The target was the UPF0102 protein SAMN04488035_0872 from Actinomycetes, or possibly one domain of it: MRAKDAVGQYGERTAARFLEDCGYALVARNWRGTGGELDIVALDGDEVVVVEVKTRTSTAFGHPAQAVTPRKLARLRRLAGEWLTTYEPYVASVRIDVVAVTAQRQGRAVVEHLVGVC

The starting design was a 70-residue minibinder: LNLKFMRFSDKIFKAVRKVEEGNIITYRFVYPLEGGMEYALTVTFKRIKVNGKDEYPIIRVFIQEVKRGQ

Predicted structure:
Amino acid sequence: MRAKDAVGQYGERTAARFLEDCGYALVARNWRGTGGELDIVALDGDEVVVVEVKTRTSTAFGHPAQAVTPRKLARLRRLAGEWLTTYEPYVASVRIDVVAVTAQRQGRAVVEHLVGVC
Amino acid sequence: LNLKFMRFSDKIFKAVRKVEEGNIITYRFVYPLEGGMEYALTVTFKRIKVNGKDEYPIIRVFIQEVKRGQ
């Protein structure tokens, strides 16, 4: 396993645990659709939440989550629509969130969750 | 909005700071750890009006392990 893949997998596991701690029900991870994948799909009550996970390493870095570019947001919206069509869940709405995970040399990762980015 | 505690990760965090700027309300909650460390949970709410009633959806959650008091 290459170092960059390990950091990404660590970030996704960390985000998943964080979301479960927040009370979300995780229903998919690394879901592959047409031309891309969704990192995490979760339920927050009656709302489907598509979560983009951003992972980085830092020894002294602060924690602003980076904005998702309009192009990436459009792709996430299309893939979210595909997921909904595939599974047809009983839900009222969908939203997109970002979870930024900063891996630390020592101690626990810093996690930042931005709810409902658009 | 006046929170004294928050349950997170099967732990009870205690509110230690509240900052309001307009409709943005930010709390810091802490849970003590050994060795002079603590978990710090920062939660940001946005006050909005829904049918004439205030609602406080969460817009940001931030957790880190820090030296106590930091």

Let's begin with the site. The target offered a strand running from Val110 to Val115, the loop just before it carrying Arg108, and a helix presenting Phe18, Asp21 and Cys22. The binder laid a strand of its own alongside, with Ile59, Val61 and Ile63 making backbone hydrogen bonds to target Val115, His113 and Val111, while binder Phe8 and Ser9 met the helix. Every structure here was predicted, and every verdict on binding was computed from those models rather than measured.

## Variant 1: Val61→Thr + Ile63→Leu

Both of these binder residues leaned on target Phe18 while their backbones paired with the target strand. Swapping them together was predicted to be beneficial, and this became the working design. Thr61 and Leu63 kept the backbone bonds and the contact with Phe18, although Leu63 no longer rested against target Val111. The pair may have fitted around the aromatic ring more comfortably, but we can't credit either swap alone.

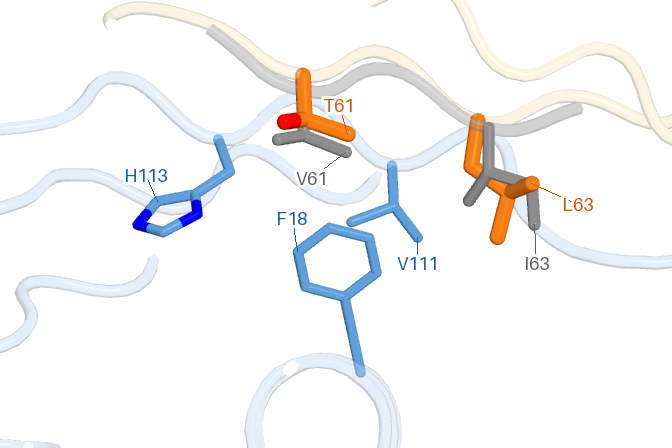
Val61→Thr + Ile63→Leu beside target Phe18, Val111 and His113, with old side chains in gray, new ones in orange and target residues in blue. These views use one predicted model apiece and draw its polar contacts as dashes; some don't hold up in repeat predictions, and the text doesn't count them.

## Variant 2: Arg60→Asn

Binder Arg60 lay across target Glu112 and Leu114 and formed a salt bridge with the glutamate. The swap was predicted to be strongly deleterious. The binder could no longer be placed reliably, probably because a short, uncharged asparagine supplied neither the charge pairing nor the reach of arginine.

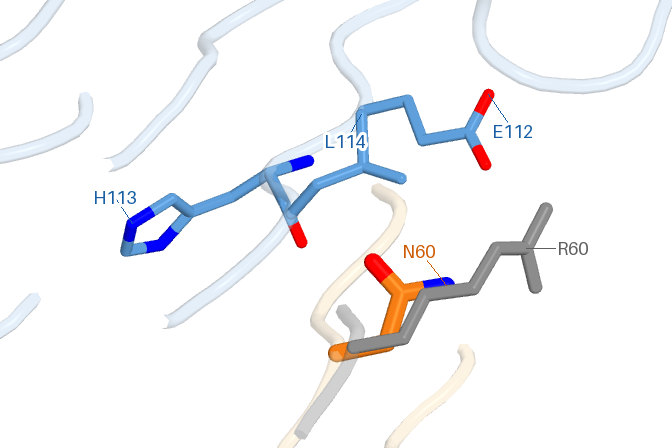
Arg60→Asn, with target Glu112, His113 and Leu114.

## Variant 3: Tyr39→Ser + Ile58→Trp

Binder Tyr39 rested against target Arg108 and hydrogen-bonded to it, while Ile58, in a binder loop, only grazed target Val115. In the prediction this pair was severely deleterious, and no convincing complex emerged. Either the loss of the tyrosine or the bulk of the tryptophan could have been responsible.

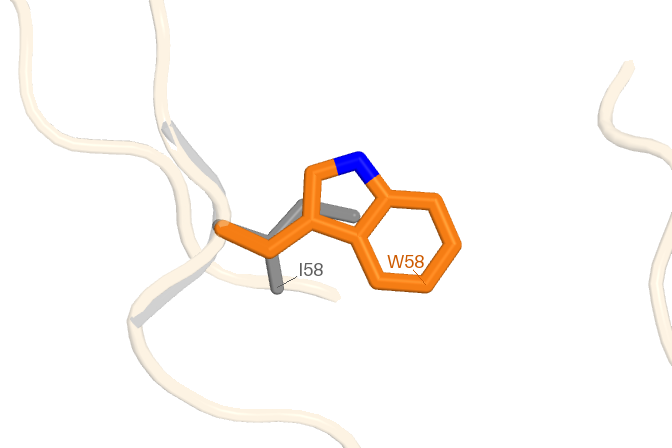
Ile58→Trp, overlaid on the earlier design's pose, with no target residue near enough to draw.

## Variant 4: Ser9→Asn + Gln64→Met

From a binder loop, Ser9 touched and hydrogen-bonded to target Asp21, and from the pairing strand, Gln64 contacted target Val110. The computed effect was strongly deleterious. With no dependable pose to inspect, crowding by the larger asparagine was only one possibility, and the methionine may have contributed.

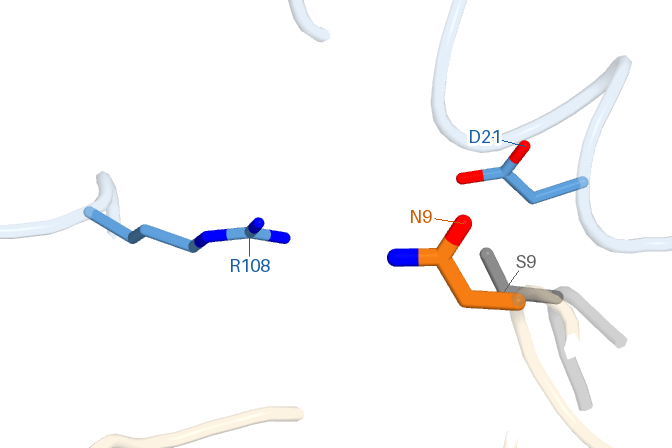
Ser9→Asn, near target Asp21 and Arg108.

## Variant 5: Leu33→Gln

Leu33, on another binder strand, just brushed target Arg108. Glutamine was predicted to be neutral and was not kept. It made no lasting target contact, as we might expect at the fringe of an interface. Elsewhere, binder Ser9 gained a backbone hydrogen bond to target Asp21, without evident benefit.

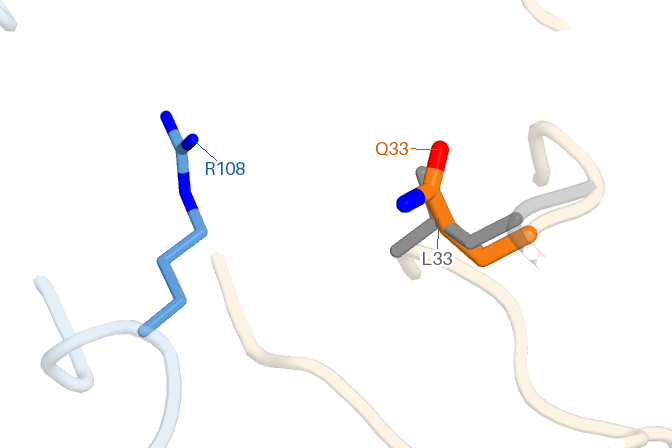
Leu33→Gln, shown with target Arg108.

## Variant 6: Ser9→Lys + Leu63→Val

In the working design, Ser9 hydrogen-bonded to target Asp21 and Leu63 sat against target Phe18. Together these swaps were predicted to be highly deleterious, leaving the binder's placement uncertain. Lysine beside an aspartate sounds attractive, but its long chain may not have fitted, or the shorter valine may have fallen short of Phe18.

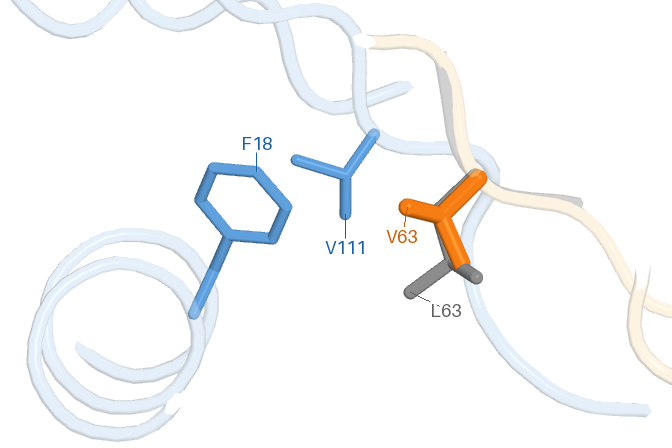
Leu63→Val, beside target Phe18 and Val111.

## Variant 7: Phe62→Leu

Phe62, on the binder's pairing strand, spanned target Val110 and Glu112. Here the prediction was a beneficial change, so leucine joined the working design. Leu62 touched only Glu112, and a lost contact hardly explained a gain. Perhaps the smaller side chain sat more easily on the face of the sheet that also held the salt bridge.

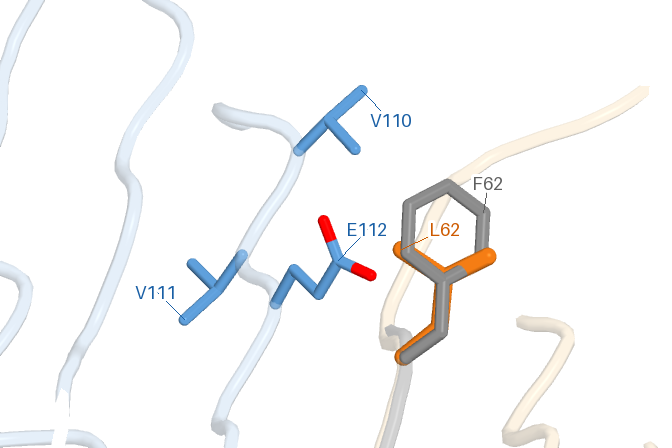
Phe62→Leu, opposite target Val110, Val111 and Glu112.

## Variant 8: Ile58→Tyr

Binder Ile58, just ahead of the pairing strand, made only glancing contact with target Val115. Tyrosine there was predicted to be strongly deleterious. Yet it settled against Val115 and hydrogen-bonded to target Tyr24, so the contacts did not account for the result. Taken with the earlier tryptophan, it hinted that this loop accommodated large aromatics poorly.

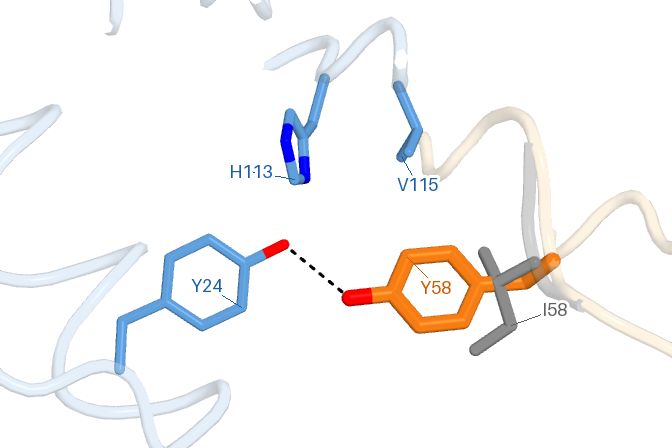
Ile58→Tyr, with target Tyr24, His113 and Val115.

## Variant 9: Phe5→Tyr

Phe5, on the binder's first strand, had no persistent contact with the target. The swap came out neutral in the prediction, and phenylalanine stayed. Tyrosine did not engage the target either, so its hydroxyl presumably had nothing to offer the interface.

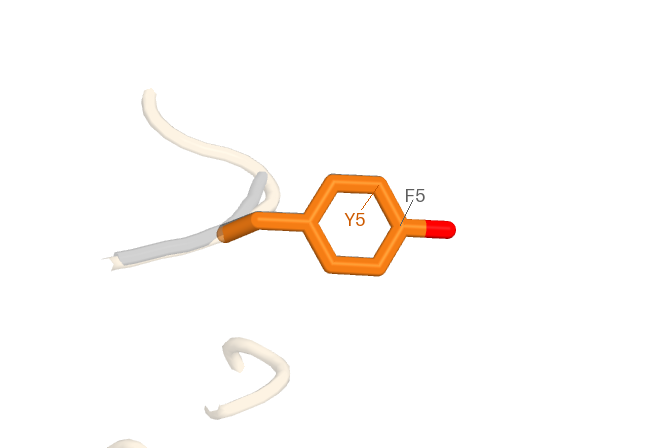
Phe5→Tyr, with no target residue close enough to appear.

## Variant 10: Tyr39→Phe

Binder Tyr39 met target Arg108 through both packing and a hydrogen bond. Removing its hydroxyl was predicted to be neutral, and the working design stood. The ring still lay against Arg108, but the hydrogen bond disappeared, as did one from binder Glu65 to the Arg108 backbone. Apparently neither bond contributed much, which is common where water can substitute.

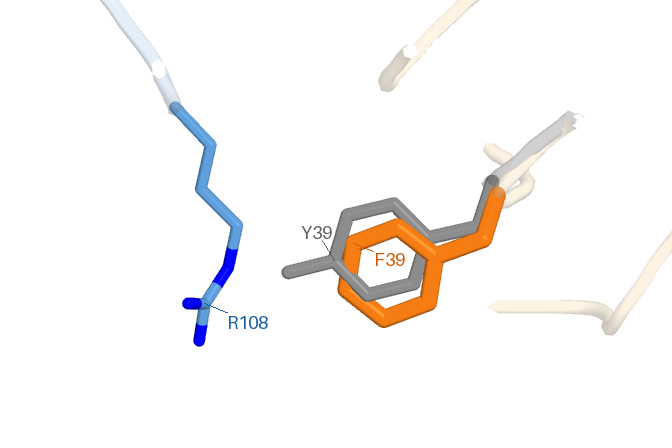
Tyr39→Phe, next to target Arg108.

## Variant 11: Arg60→Glu

This swap reversed the charge of binder Arg60, the salt-bridge partner of target Glu112 and neighbor of target Leu114. A large deleterious effect was predicted. No trustworthy pose remained, plausibly because an attraction had become a repulsion between carboxylates.

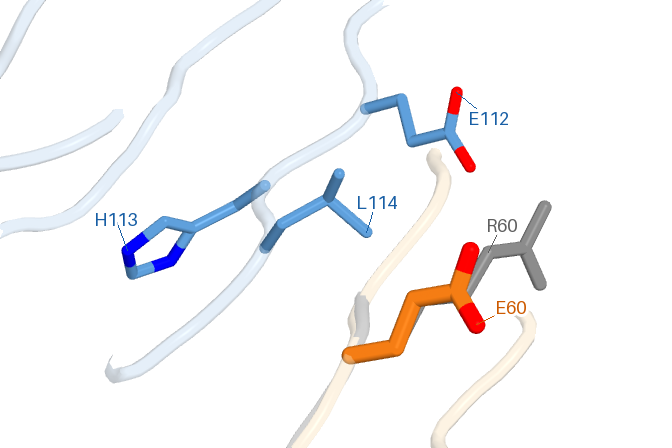
Arg60→Glu, overlaid on the earlier design's pose, with target Glu112, His113 and Leu114.

## Variant 12: Tyr39→Pro

Here the binder ring that lay against target Arg108 gave way to proline, a residue that often disrupts strands. The predicted effect was neutral, and tyrosine was retained. Pro39 had no stable target contact, while binder Glu65 traded its hydrogen bond to the Arg108 backbone for packing against that residue. Even the ring, it seemed, was dispensable.

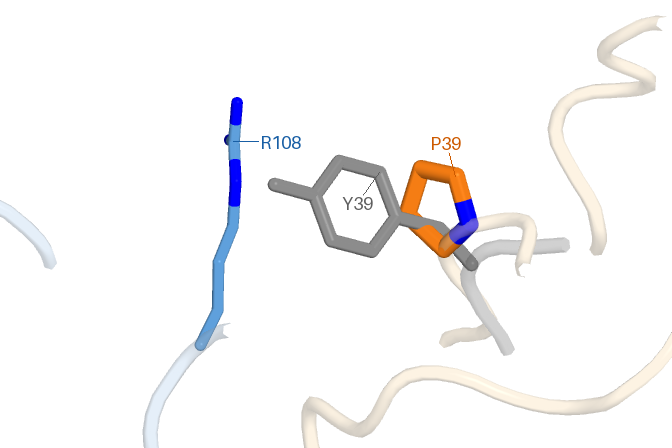
Tyr39→Pro, shown with target Arg108.

## Variant 13: Arg60→Asn + Leu63→Ile

Binder Arg60 paired with target Glu112, and binder Leu63 touched target Phe18. This combination, which restored the starting residue at 63, was predicted to be strongly deleterious and gave no well-defined complex. Asn60 had done the same alone, so losing the arginine was probably explanation enough.

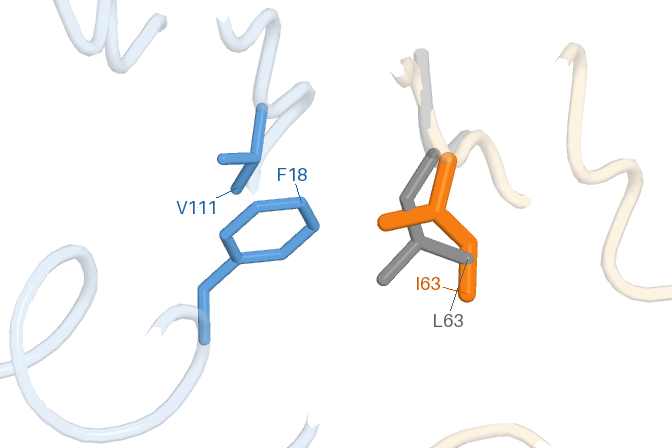
Leu63→Ile, overlaid on the earlier design's pose, with target Phe18 and Val111.

## Variant 14: Arg60→Asp

The long side chain of binder Arg60 reached both Glu112 and Leu114 on the target. Aspartate in its place was computed to be severely deleterious. The binder again found no reliable position, likely because aspartate combined the shortness of asparagine with the negative charge of glutamate.

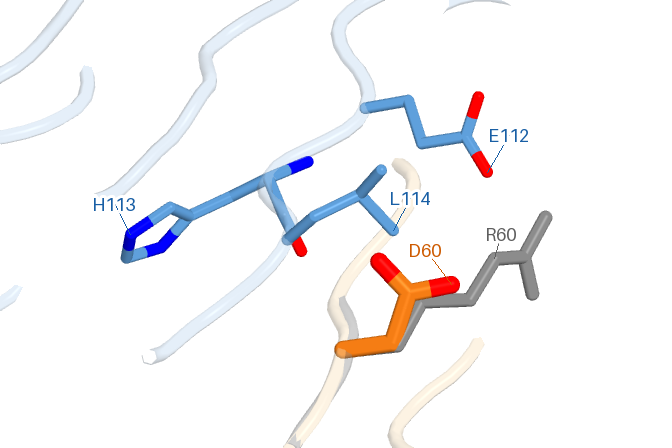
Arg60→Asp, overlaid on the earlier design's pose, beside target Glu112, His113 and Leu114.

## Variant 15: Leu63→Trp

Binder Leu63 contacted target Phe18 and shared a backbone hydrogen bond with target Val111. Tryptophan was predicted to be deleterious. It preserved both interactions and added packing against target Arg108 and Val111, while binder Glu65 lost its bond to the Arg108 backbone. That bond had also vanished in neutral variants, so an awkward fit of the large ring seemed the likelier cause.

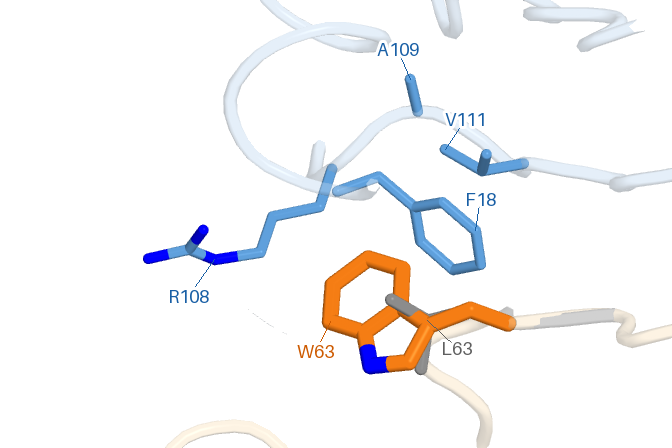
Leu63→Trp, among target Phe18, Arg108, Ala109 and Val111.

## Variant 16: Ile59→Tyr + Leu63→Met

Binder Ile59 held target Val115 through the backbone, and binder Leu63 lay against target Phe18. The prediction for this pair was deleterious. The backbone bonds survived, and Met63 touched target Val111 as well as Phe18, so the contacts offered no clear reason. The cost could have come from either swap.

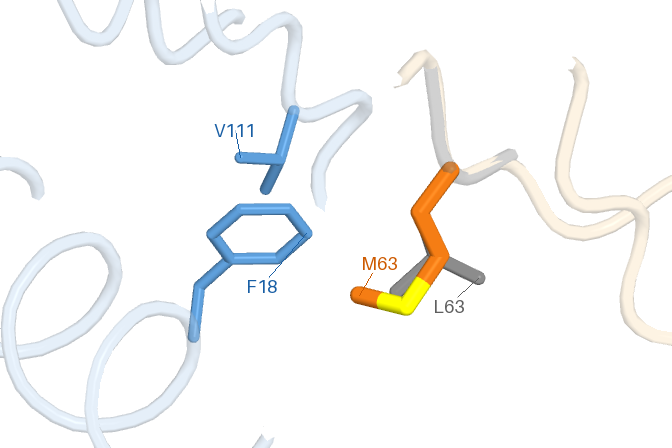
Leu63→Met, with target Phe18 and Val111.

## Variant 17: Ser9→Tyr + Ile59→Phe

Binder Ser9 hydrogen-bonded to target Asp21, while binder Ile59 paired with target Val115. Aromatics at both positions were predicted to be strongly deleterious. Phe59 kept the backbone bond, but Tyr9 touched Asp21 without a hydrogen bond, and the binder shifted on the target. Bulk at position 9 may have pushed it aside, although that swap was not tested alone.

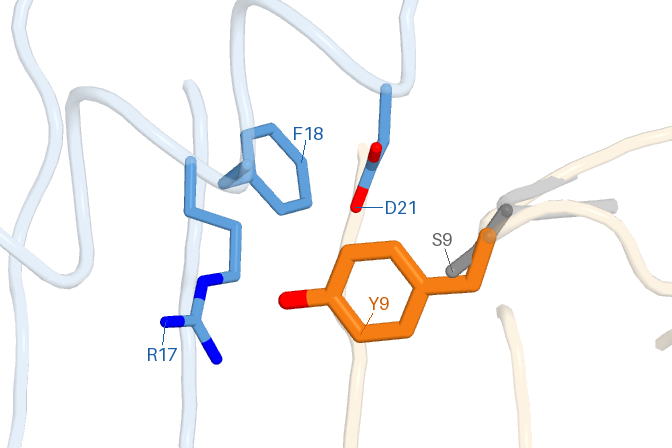
Ser9→Tyr, near target Arg17, Phe18 and Asp21.

## Variant 18: Ser9→Gly

This swap removed the side chain of binder Ser9, the loop residue that touched and hydrogen-bonded to target Asp21. It was predicted to be beneficial and was carried forward. Gly9 made a backbone-to-backbone hydrogen bond with Asp21, while binder Tyr39 lost its hydrogen bond to target Arg108 and binder Gln64 lost contact with target Val110. Serine had made the same backbone bond in a neutral variant, so glycine's small size and flexibility may have mattered more, letting the loop meet the helix with less strain.

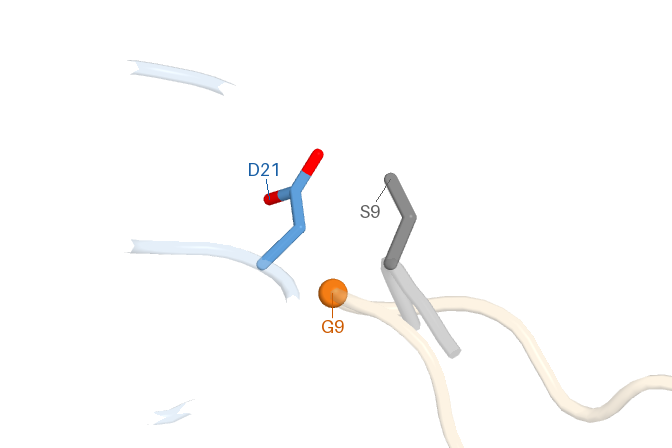
Ser9→Gly, beside target Asp21.

## The resulting design

That last variant was the best overall. It carried Ser9→Gly + Val61→Thr + Phe62→Leu + Ile63→Leu, a set predicted to be strongly beneficial relative to the start, and its interface was modelled with confidence.

Here was its sequence: LNLKFMRFGDKIFKAVRKVEEGNIITYRFVYPLEGGMEYALTVTFKRIKVNGKDEYPIIRTLLQEVKRGQ

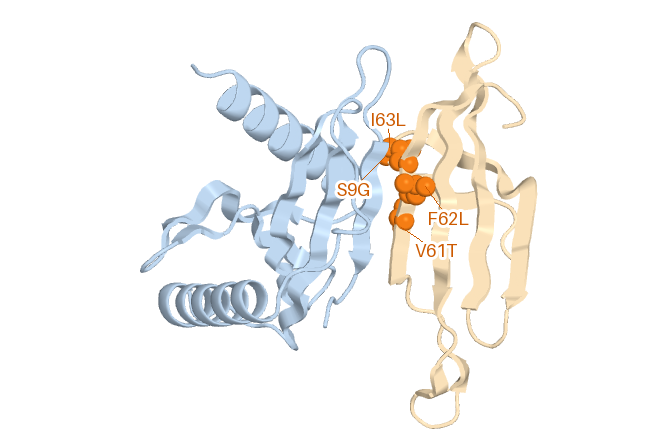
The whole final complex, with the target in pale blue, the binder in pale orange and side chains that differ from the start as orange spheres.

So what did this target want from a binder? The predictions favored a strand whose backbone, at positions 59, 61 and 63, paired with target Val115, His113 and Val111. On one face they favored arginine at 60, long and positive for target Glu112 and Leu114, with leucine beside it at 62. On the other they favored Thr61 and Leu63 together against target Phe18. At the helix, the best design kept the aromatic Phe8, which was never varied, and placed glycine at 9 against target Asp21.

Binder positions 5, 33 and 39 tolerated what was tried. The predictions argued against short neutral or acidic residues at 60 and large aromatics at 58 or 63. Less certainly, because those swaps came only in pairs, they also argued against aromatics at 59 and anything larger than serine at 9.